# Shaping a minibinder for dimethyladenosine transferase

The target is a dimethyladenosine transferase from Actinomycetes, or possibly one domain of it: MTPADHAVIAGRTVTASTVVAAPAAEVFALLADPHRHHEFDGSGTVRAAVTGPDRLGPGDRFSMSMRIGMPYRVTNSVVEFEQDRRIAWCHFAKAIWRYELDPVDGGTRVTETFDYGGSRFARGMELMKFPQGNAKSIRDTLRRLVTIFGAPA

The starting design is a 92-residue minibinder: NEIKRLLFILEVLFEFAMEVLEEMQELMEALEEVEEEGGEEDDPEGPDGGTPGEIIDEIKEKLKELMQEMIFVMNMIYIIIIKLIREIEELE

The predicted pose of the binder on its target:
């Protein structure tokens, strides 16, 4: 097992994993409730003014207030969905945020990926060091998930 | 030089903004074409296929997405401008 907070930037993706002491279904329920995303968001950009269903399904949309410079509203669409295993959403820049859940001894391995290779803004994001900033945000998110669900024994 | 690097990034971001604008213009041309051909409603694939109204709704949805892309680019431009201000102030 690589260190839980070690993020890897490669091939226009940013990925990190951790293990939490909870069943995959419990972790998935948090991820699939957009009104609770502020509880684990490590970027500091997600605000609580969220609209959308209480439980996301395939193709569902949810909107939230964010701040990266000035405040703005963003709408995300669920583009990958496998109950208790995988959920991903994509917003206007065609960057994908993905969570993958793998059962392991003592809990669930949670992998978070930011995939920006499909974005027309990928070069601009790299010039502005967004992949490096998102690496930190992903590590912070994964640490918050460990705080919420507990570390494995 | 950091100011020179930031000015280069700004130029790249404006190019992205122009690309988004060009796509919006292409969608407006497509909208005009549907309206000109849409005098015969419900025709593109048969009686219940993609109707002119359905095509118009799809174009409107794509325009909304492009507006969000424009907002994203404008936020990146804002960040670069703030960084430029800070760099210029450090020359003092």
């Amino acid at each position: 097992m690589t260190p839980a907070d070690h993020a890897v930037i490669a091939g226009r993706t940013v990925t990190a994993s951790t293990v939490v002491a909870a069943p995959a279904a419990e972790v998935f329920a948090l991820l699939a409730d957009p009104h609770r995303h502020h509880e684990f968001d490590g970027s500091g950009t997600v605000r609580a003014a969220v609209t959308g269903p209480d439980r996301l399904g395939p193709g569902d949309r949810f909107s939230m207030s964010m701040r990266i410079g000035m405040p703005y509203r963003v709408t995300n669409s669920v583009v990958e969905f496998e109950q208790d295993r995988r959920i991903a959403w994509c917003h206007f820049a065609k960057a994908i945020w993905r969570y993958e859940l793998d059962p392991v001894d003592g809990g669930t391995r949670v992998t978070e990926t930011f995939d920006y290779g499909g974005s027309r803004f990928a070069r601009g994001m790299e010039l502005m060091k967004f992949p490096q900033g998102n690496a930190k945000s992903i590590r912070d998110t994964l640490r918050r998930l460990v705080t919420i669900f507990g570390a494995p024994a | 030089n950091e100011i020179k690097r930031l000015l280069f990034i700004l130029e790249v971001l404006f190019e992205f903004a122009m690309e988004v604008l060009e796509e919006m213009q292409e969608l407006m041309e497509a909208l005009e074409e549907v309206e000109e051909e849409g005098g015969e409603e419900d025709d593109p694939e048969g009686p219940d296929g993609g109707t002119p109204g359905e095509i118009i709704d799809e174009i409107k949805e794509k325009l909304k997405e492009l507006m969000q892309e424009m907002i994203f680019v404008m936020n990146m431009i804002y960040i670069i401008i703030i960084k430029l201000i800070r760099e210029i102030e450090e020359l003092e």

The target's site is largely hydrophobic, with Phe92 and Phe121 in loops and Leu127, Met128 and Phe130 in helical segments, alongside positively charged Arg61, Lys94 and Arg120. The binder meets it with two helices. All structures and binding effects here are computed, not measured, with each verdict reflecting how a predicted interface scores.

## The middle of helix 2

Problem: What do Phe72Trp, Ile79Leu and Ile80Leu do to the binder's second helix?

Solution: The variant scores below the starting design. Phe72 originally nestles among the target's Phe92, Phe121, Met125 and Phe130, and both isoleucines touch its Met128. Tryptophan may be too bulky, but the variant cannot be placed reliably, so its contacts are unknown.

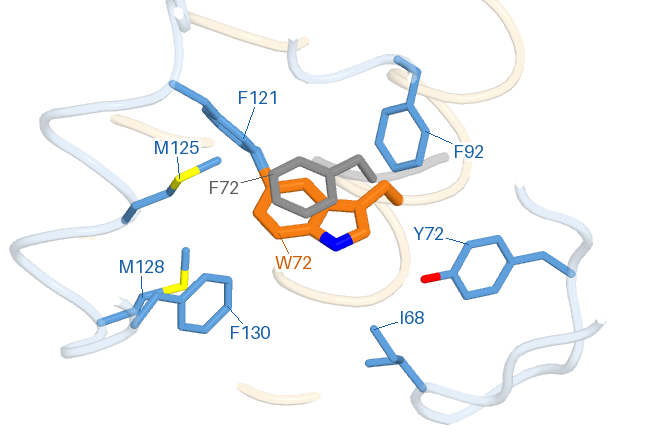
Phe72Trp, with the old side chain gray, the new one orange, and target residues including Phe92, Phe121 and Phe130 blue. The close-ups each come from a single predicted structure, whose polar contacts are dashed; the description keeps to bonds found in a majority of the models.

Problem: How does the binder fare with Ile9Phe, Gln68Leu and Phe72Gly?

Solution: The modelled interface deteriorates sharply, leaving no dependable pose. Originally, Ile9 in helix 1 touches target Leu127 and Met128, and Gln68 meets target Phe92. Glycine removes the Phe72 ring and favors helices poorly, making it a plausible culprit.

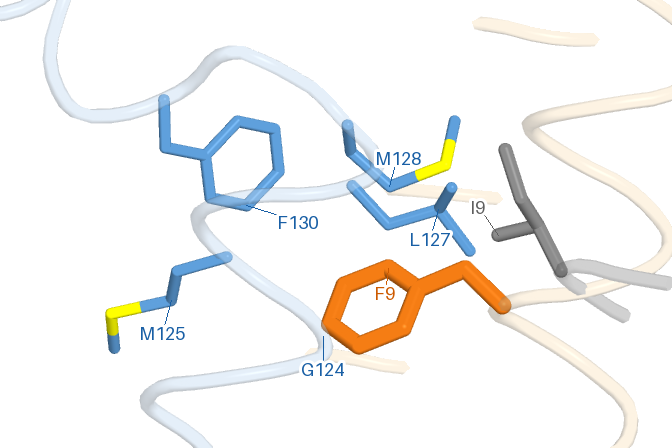
Ile9Phe beside target Leu127 and Met128.

Problem: What about Phe72Leu, Val73Ile and Asn75Tyr?

Solution: This variant scores far below the start, which remains the working design. The substitutions disturb the aromatic cluster, Val73's contact with target Phe121, and Asn75's hydrogen bond to the target's Met70 backbone. Without a trustworthy pose, the cause stays open.

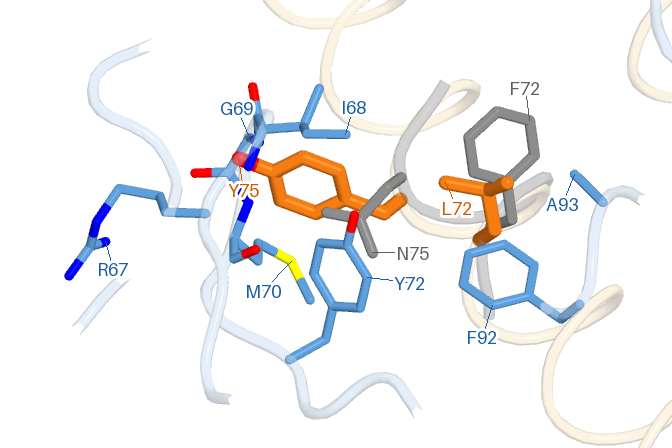
Asn75Tyr and Phe72Leu overlaid on the earlier pose, near target Met70, Tyr72 and Phe92.

## The face of helix 1

Problem: What happens with Phe8Glu alone?

Solution: The modelled interface deteriorates, and the binder's placement becomes uncertain. Phe8 lies against target Leu127, and a charged carboxylate is probably a poor partner for that greasy side chain.

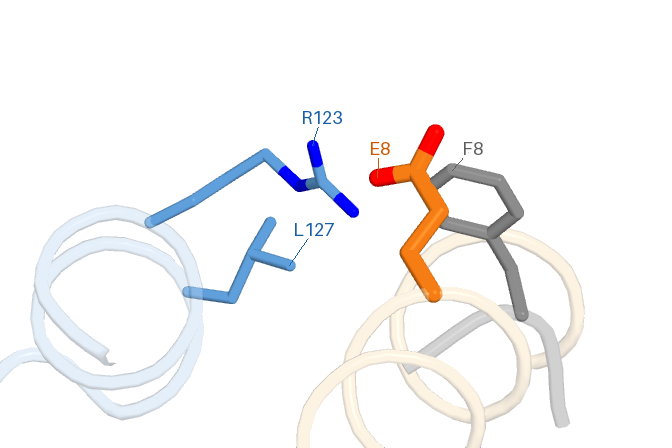
Phe8Glu near target Arg123 and Leu127.

Problem: And Phe16Asn, two turns along?

Solution: It scores far above the start and becomes the working design. Like phenylalanine, Asn16 touches target Phe121, but its amide adds a hydrogen bond to the target's Arg120 backbone. Elsewhere, Val12 gains contact with target Arg123, and Phe72 with target Ile68. A small polar residue seems to suit this stretch of loop.

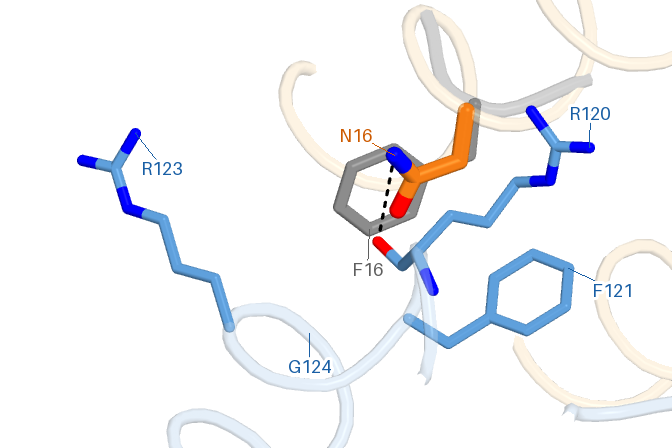
Phe16Asn beside target Arg120 and Phe121.

Problem: How does Val12Tyr affect the same face?

Solution: The variant scores below the working design. Tyrosine keeps valine's contacts with target Arg123 and Leu127 and adds target Gly124, but Asn16 loses its hydrogen bond. The large ring may nudge the helix out of position.

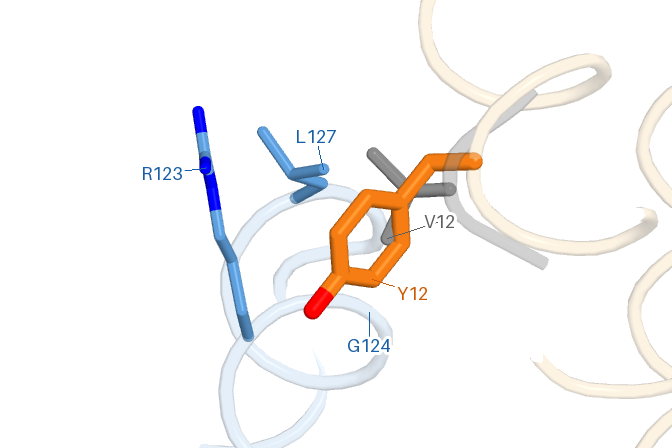
Val12Tyr with target Arg123, Gly124 and Leu127.

## Both helices and the target's loops

Problem: What comes of Leu13Phe, Glu69Gln and Tyr78Ala?

Solution: The modelled interface improves, and all three carry forward. In helix 1, Phe13 keeps leucine's contact with target Met128 and reaches target Gly124, whose lack of a side chain may leave room for a ring. In helix 2, Gln69 trades a salt bridge to target Arg120 for a hydrogen bond, touches target Phe92 and bonds to its backbone. Unlike glutamate, an amide can donate hydrogen bonds. Ala78 gives up only a glancing contact with target Gly69. Some other contacts go, including Glu61's salt bridge to target Arg61, and no substitution can take sole credit.

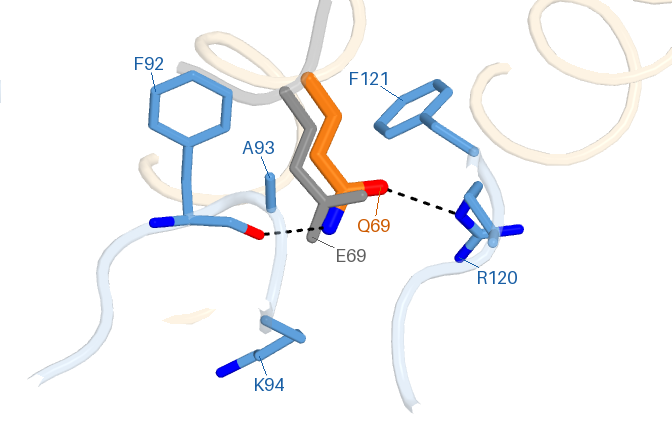
Glu69Gln among target Phe92, Arg120 and Phe121.

Problem: Where do Asn16Phe, Glu19Pro and Phe72Pro lead?

Solution: The variant scores far below the working design, with no reliable placement. It removes Asn16's hydrogen-bonding amide, the Glu19 charge that pairs with target Arg120, and the Phe72 ring. A proline in each helix probably distorts the scaffold too.

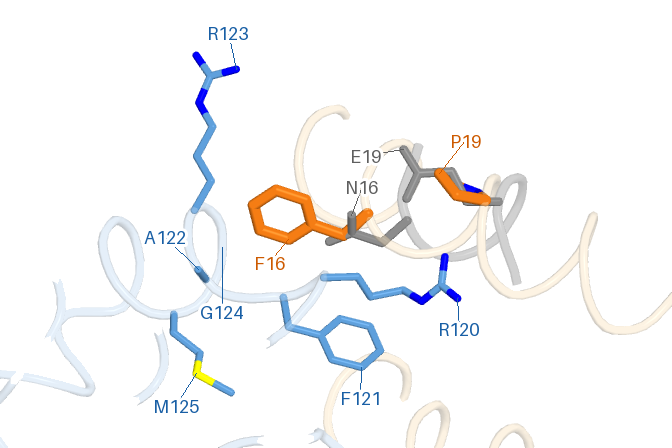
Asn16Phe and Glu19Pro overlaid on the earlier pose, near target Arg120 and Phe121.

Problem: How does helix 2 respond to Glu61Phe, Gln68Leu and Val73Ala?

Solution: This variant scores above the working design and replaces it. Where glutamate only grazes target Arg61, Phe61 rests against it and target Thr75. Leu68 gives up a hydrogen bond to the target's Arg73 backbone, keeps target Phe92 and adds target Tyr72. Ala73 largely withdraws from target Phe121, which Phe13 now reaches. Glu58 also pairs with target Arg61, and Glu65 meets target Phe92. Broader nonpolar coverage of the target's strands may explain the joint gain.

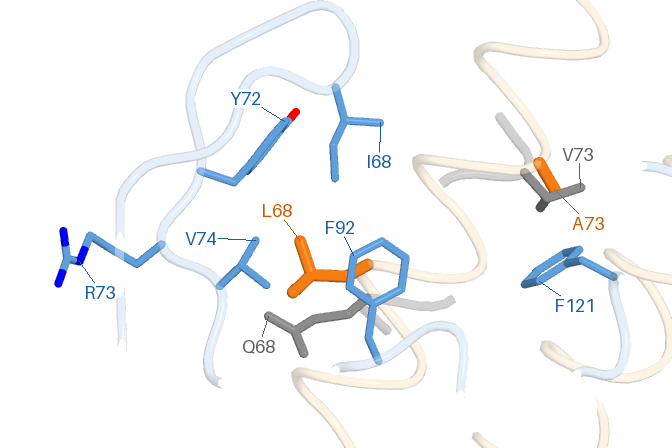
Gln68Leu and Val73Ala near target Tyr72, Phe92 and Phe121.

Problem: What is the effect of Leu7Lys, Asn75Thr and Arg86Lys?

Solution: The modelled interface is about as good as before, and the working design stays. Binder positions 7 and 86 make no lasting target contact either way. Thr75 loosens asparagine's contact with target Ile68, apparently at little cost.

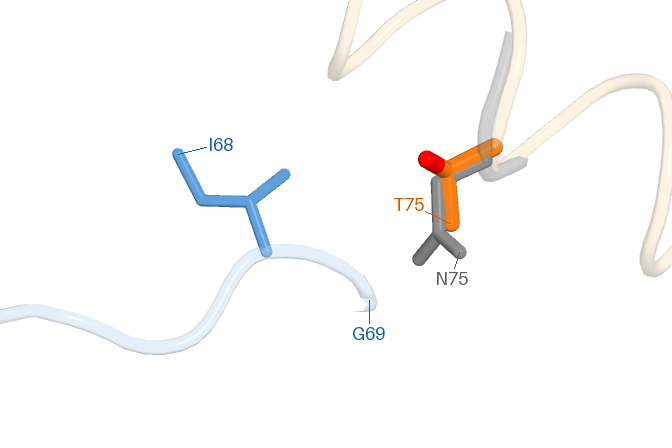
Asn75Thr beside target Ile68 and Gly69.

## The binder's aromatic side chains

Problem: What happens when helix 1 takes Phe8Val, Phe13Asn and Asn16Tyr?

Solution: The modelled interface deteriorates greatly. Val8 scarcely reaches target Arg123 and Leu127, and Asn13 loses the ring's contacts with target Phe121, Gly124 and Met128. Tyr16 bonds to the backbone of both target Arg120 and Gly124, yet added hydrogen bonding seems unable to replace the lost packing.

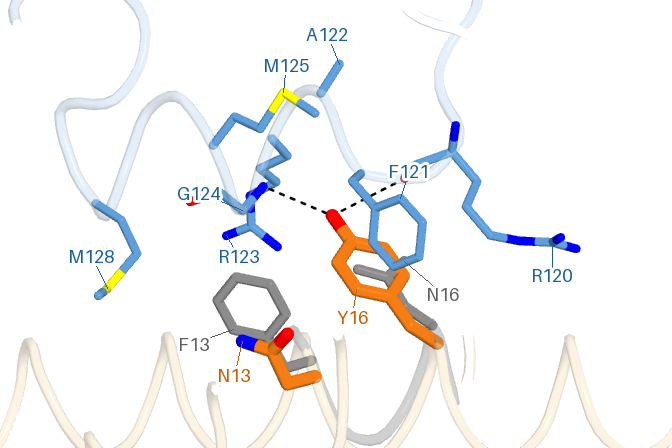
Asn16Tyr and Phe13Asn near target Arg120, Phe121, Gly124 and Met128.

Problem: And when helix 2 takes Lys64Glu, Glu65Lys and Phe72Gln?

Solution: The result scores far below the working design. Glu64 drops a faint contact with target Arg73, and Lys65 forfeits the salt bridge to target Lys94. Gln72 still touches target Phe92 and Phe121 but misses target Phe130, while Ile71 and Ile80 lose their packing against target Tyr72 and Met128, respectively. A polar amide probably fills this hydrophobic hollow poorly, though charge repulsion could contribute.

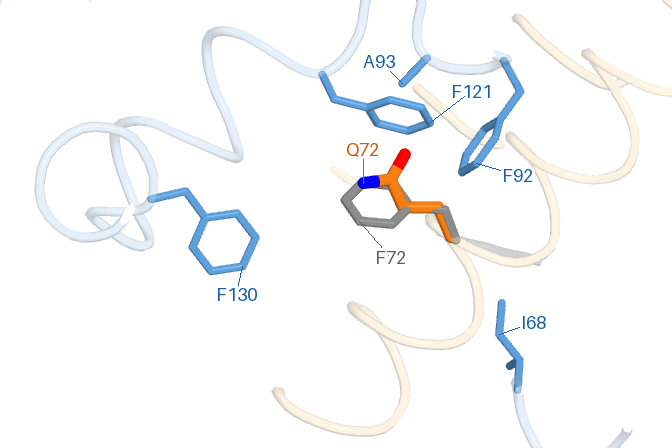
Phe72Gln among target Phe92, Phe121 and Phe130.

Problem: How do Phe8Ile, Phe13Leu and Glu65Lys compare?

Solution: Together they score below the working design. Ile8 loses hold of target Arg123 and Leu127, Leu13 only brushes target Gly124 and Met128, and the bridge to target Lys94 goes again. Helix 2 gains some packing, but the aliphatic replacements in helix 1 appear to lack the rings' reach.

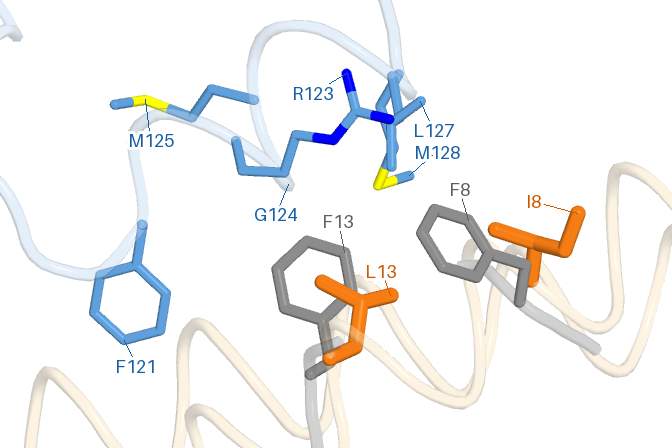
Phe13Leu and Phe8Ile near target Gly124, Leu127 and Met128.

## The polar contacts

Problem: What follows from Pro52Met, Lys60Arg and Gln69Asp in helix 2?

Solution: The modelled interface deteriorates. Binder positions 52 and 60 stay off the target. Asp69 forms a salt bridge with target Arg120 but loses both the packing and the backbone bond at target Phe92, plausibly because it is shorter and cannot donate a hydrogen bond. Asn16's hydrogen bond also disappears.

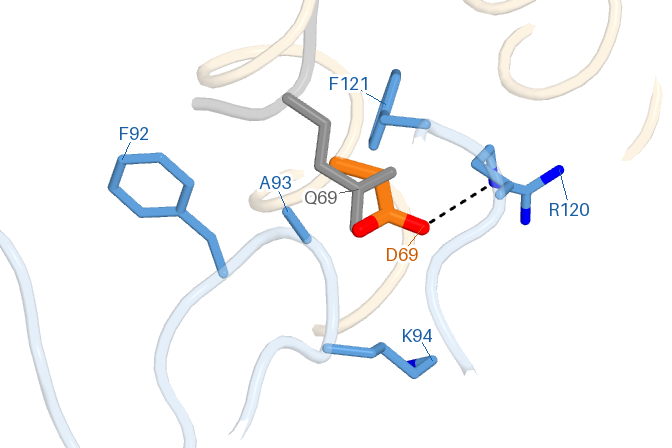
Gln69Asp among target Phe92, Arg120 and Phe121.

Problem: What does the charge reversal Glu23Arg do in helix 1?

Solution: It scores about level with the working design and is not kept. The salt bridge to target Arg120 gives way to a fleeting touch. That pairing seems dispensable, perhaps because Glu19 also partners this arginine.

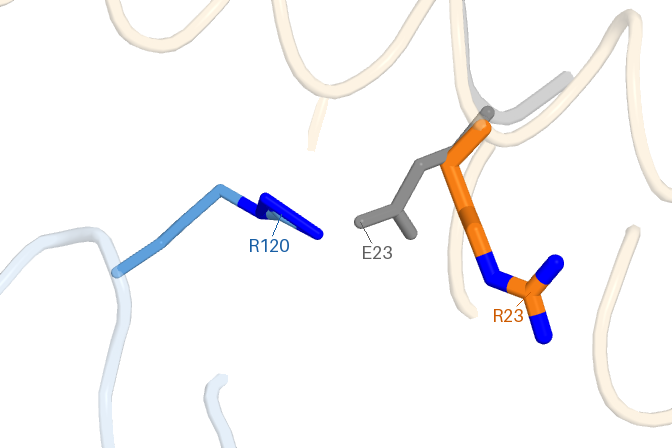
Glu23Arg beside target Arg120.

Problem: How do Glu65Arg, Gln69Gly and Ala73Met play out?

Solution: The modelled interface deteriorates steeply. Arg65 exchanges the bridge to target Lys94 for a bond to the target's His91 backbone, and Met73 presses against target Phe121. Gly69, however, loses glutamine's hydrogen bonds and most of its packing, while Phe13 and Asn16 slip off target Phe121. The missing amide and crowding by methionine are both possible causes.

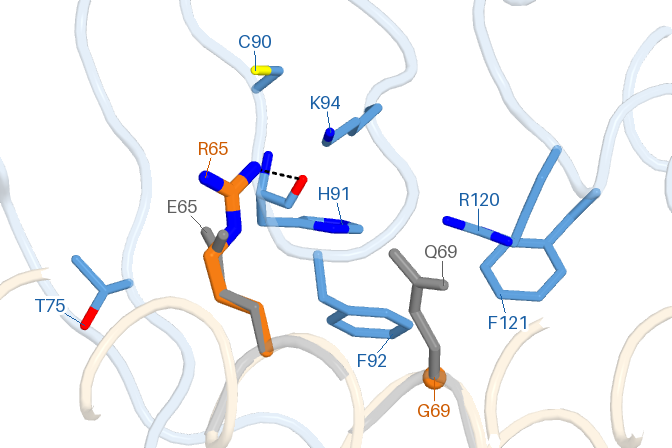
Glu65Arg and Gln69Gly near target His91, Phe92, Lys94 and Arg120.

Problem: What changes with Glu58Gln, early in helix 2?

Solution: The score hardly moves, and the working design stands. Neutral glutamine loses the salt bridge to target Arg61 and finds no steady replacement, suggesting that this bridge adds little to predicted binding.

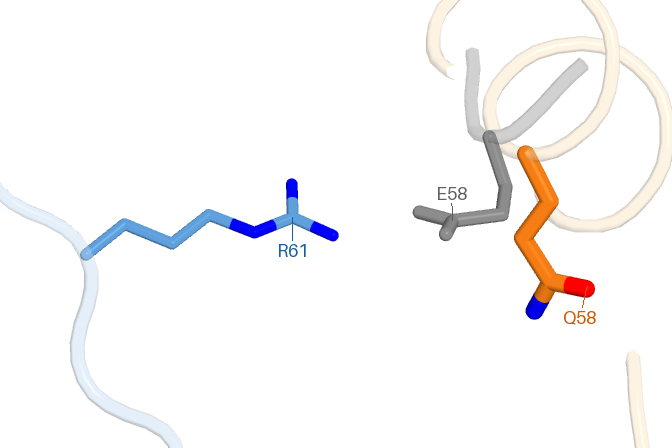
Glu58Gln beside target Arg61.

Problem: And Glu65Gln, two turns along?

Solution: The variant scores on a par with the working design and is not adopted. Gln65 stays against target Phe92 and swaps the bridge to target Lys94 for a hydrogen bond to the target's Thr75 backbone. Leu68 and Ala73 gain packing that may also compensate. Losing this bridge is therefore unlikely to explain the earlier Lys65 and Arg65 results by itself.

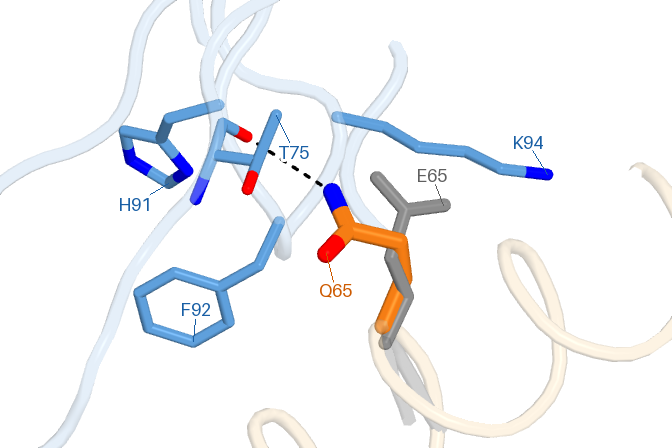
Glu65Gln among target Thr75, Phe92 and Lys94.

## The whole interface

The best design carries Leu13Phe, Phe16Asn, Glu61Phe, Gln68Leu, Glu69Gln, Val73Ala and Tyr78Ala. It scores far above the start, and its interface is predicted with confidence.

Its sequence is: NEIKRLLFILEVFFENAMEVLEEMQELMEALEEVEEEGGEEDDPEGPDGGTPGEIIDEIKFKLKELMLQMIFAMNMIAIIIIKLIREIEELE

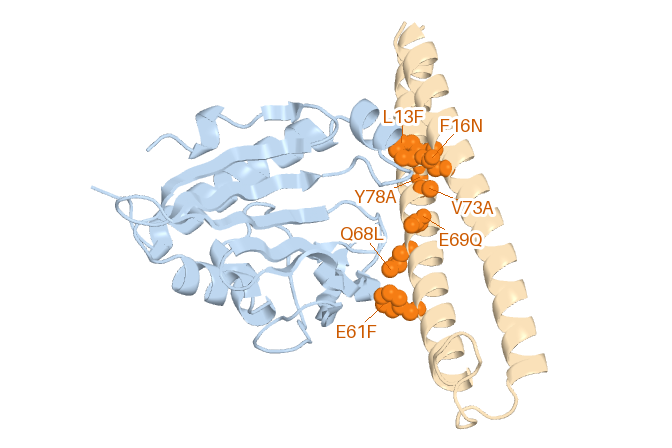
The final complex, with the target pale blue, the binder pale orange, and side chains that differ from the start as orange spheres.

The predictions favor a binder that covers the target's hydrophobic patch with aromatic rings: Phe8 against target Leu127, Phe13 over target Gly124 and Met128, and Phe72 among target Phe92, Phe121 and Phe130. Nonpolar Phe61 and Leu68 extend that coverage onto the target's strands. They also favor amides where the target's loops offer backbone partners, with Asn16 at target Arg120 and Gln69 at target Phe92. Of these positions, only 8 and 16 are tested alone, so the other preferences are inferred from combined substitutions.

The salt bridges from binder positions 23, 58 and 65 each look replaceable. The predictions argue against a negative charge at 8, a bulky tyrosine at 12, shrinking the rings at 8 and 13, shortening Gln69, replacing Phe72, and putting glycine or proline into the contacting stretches of either helix.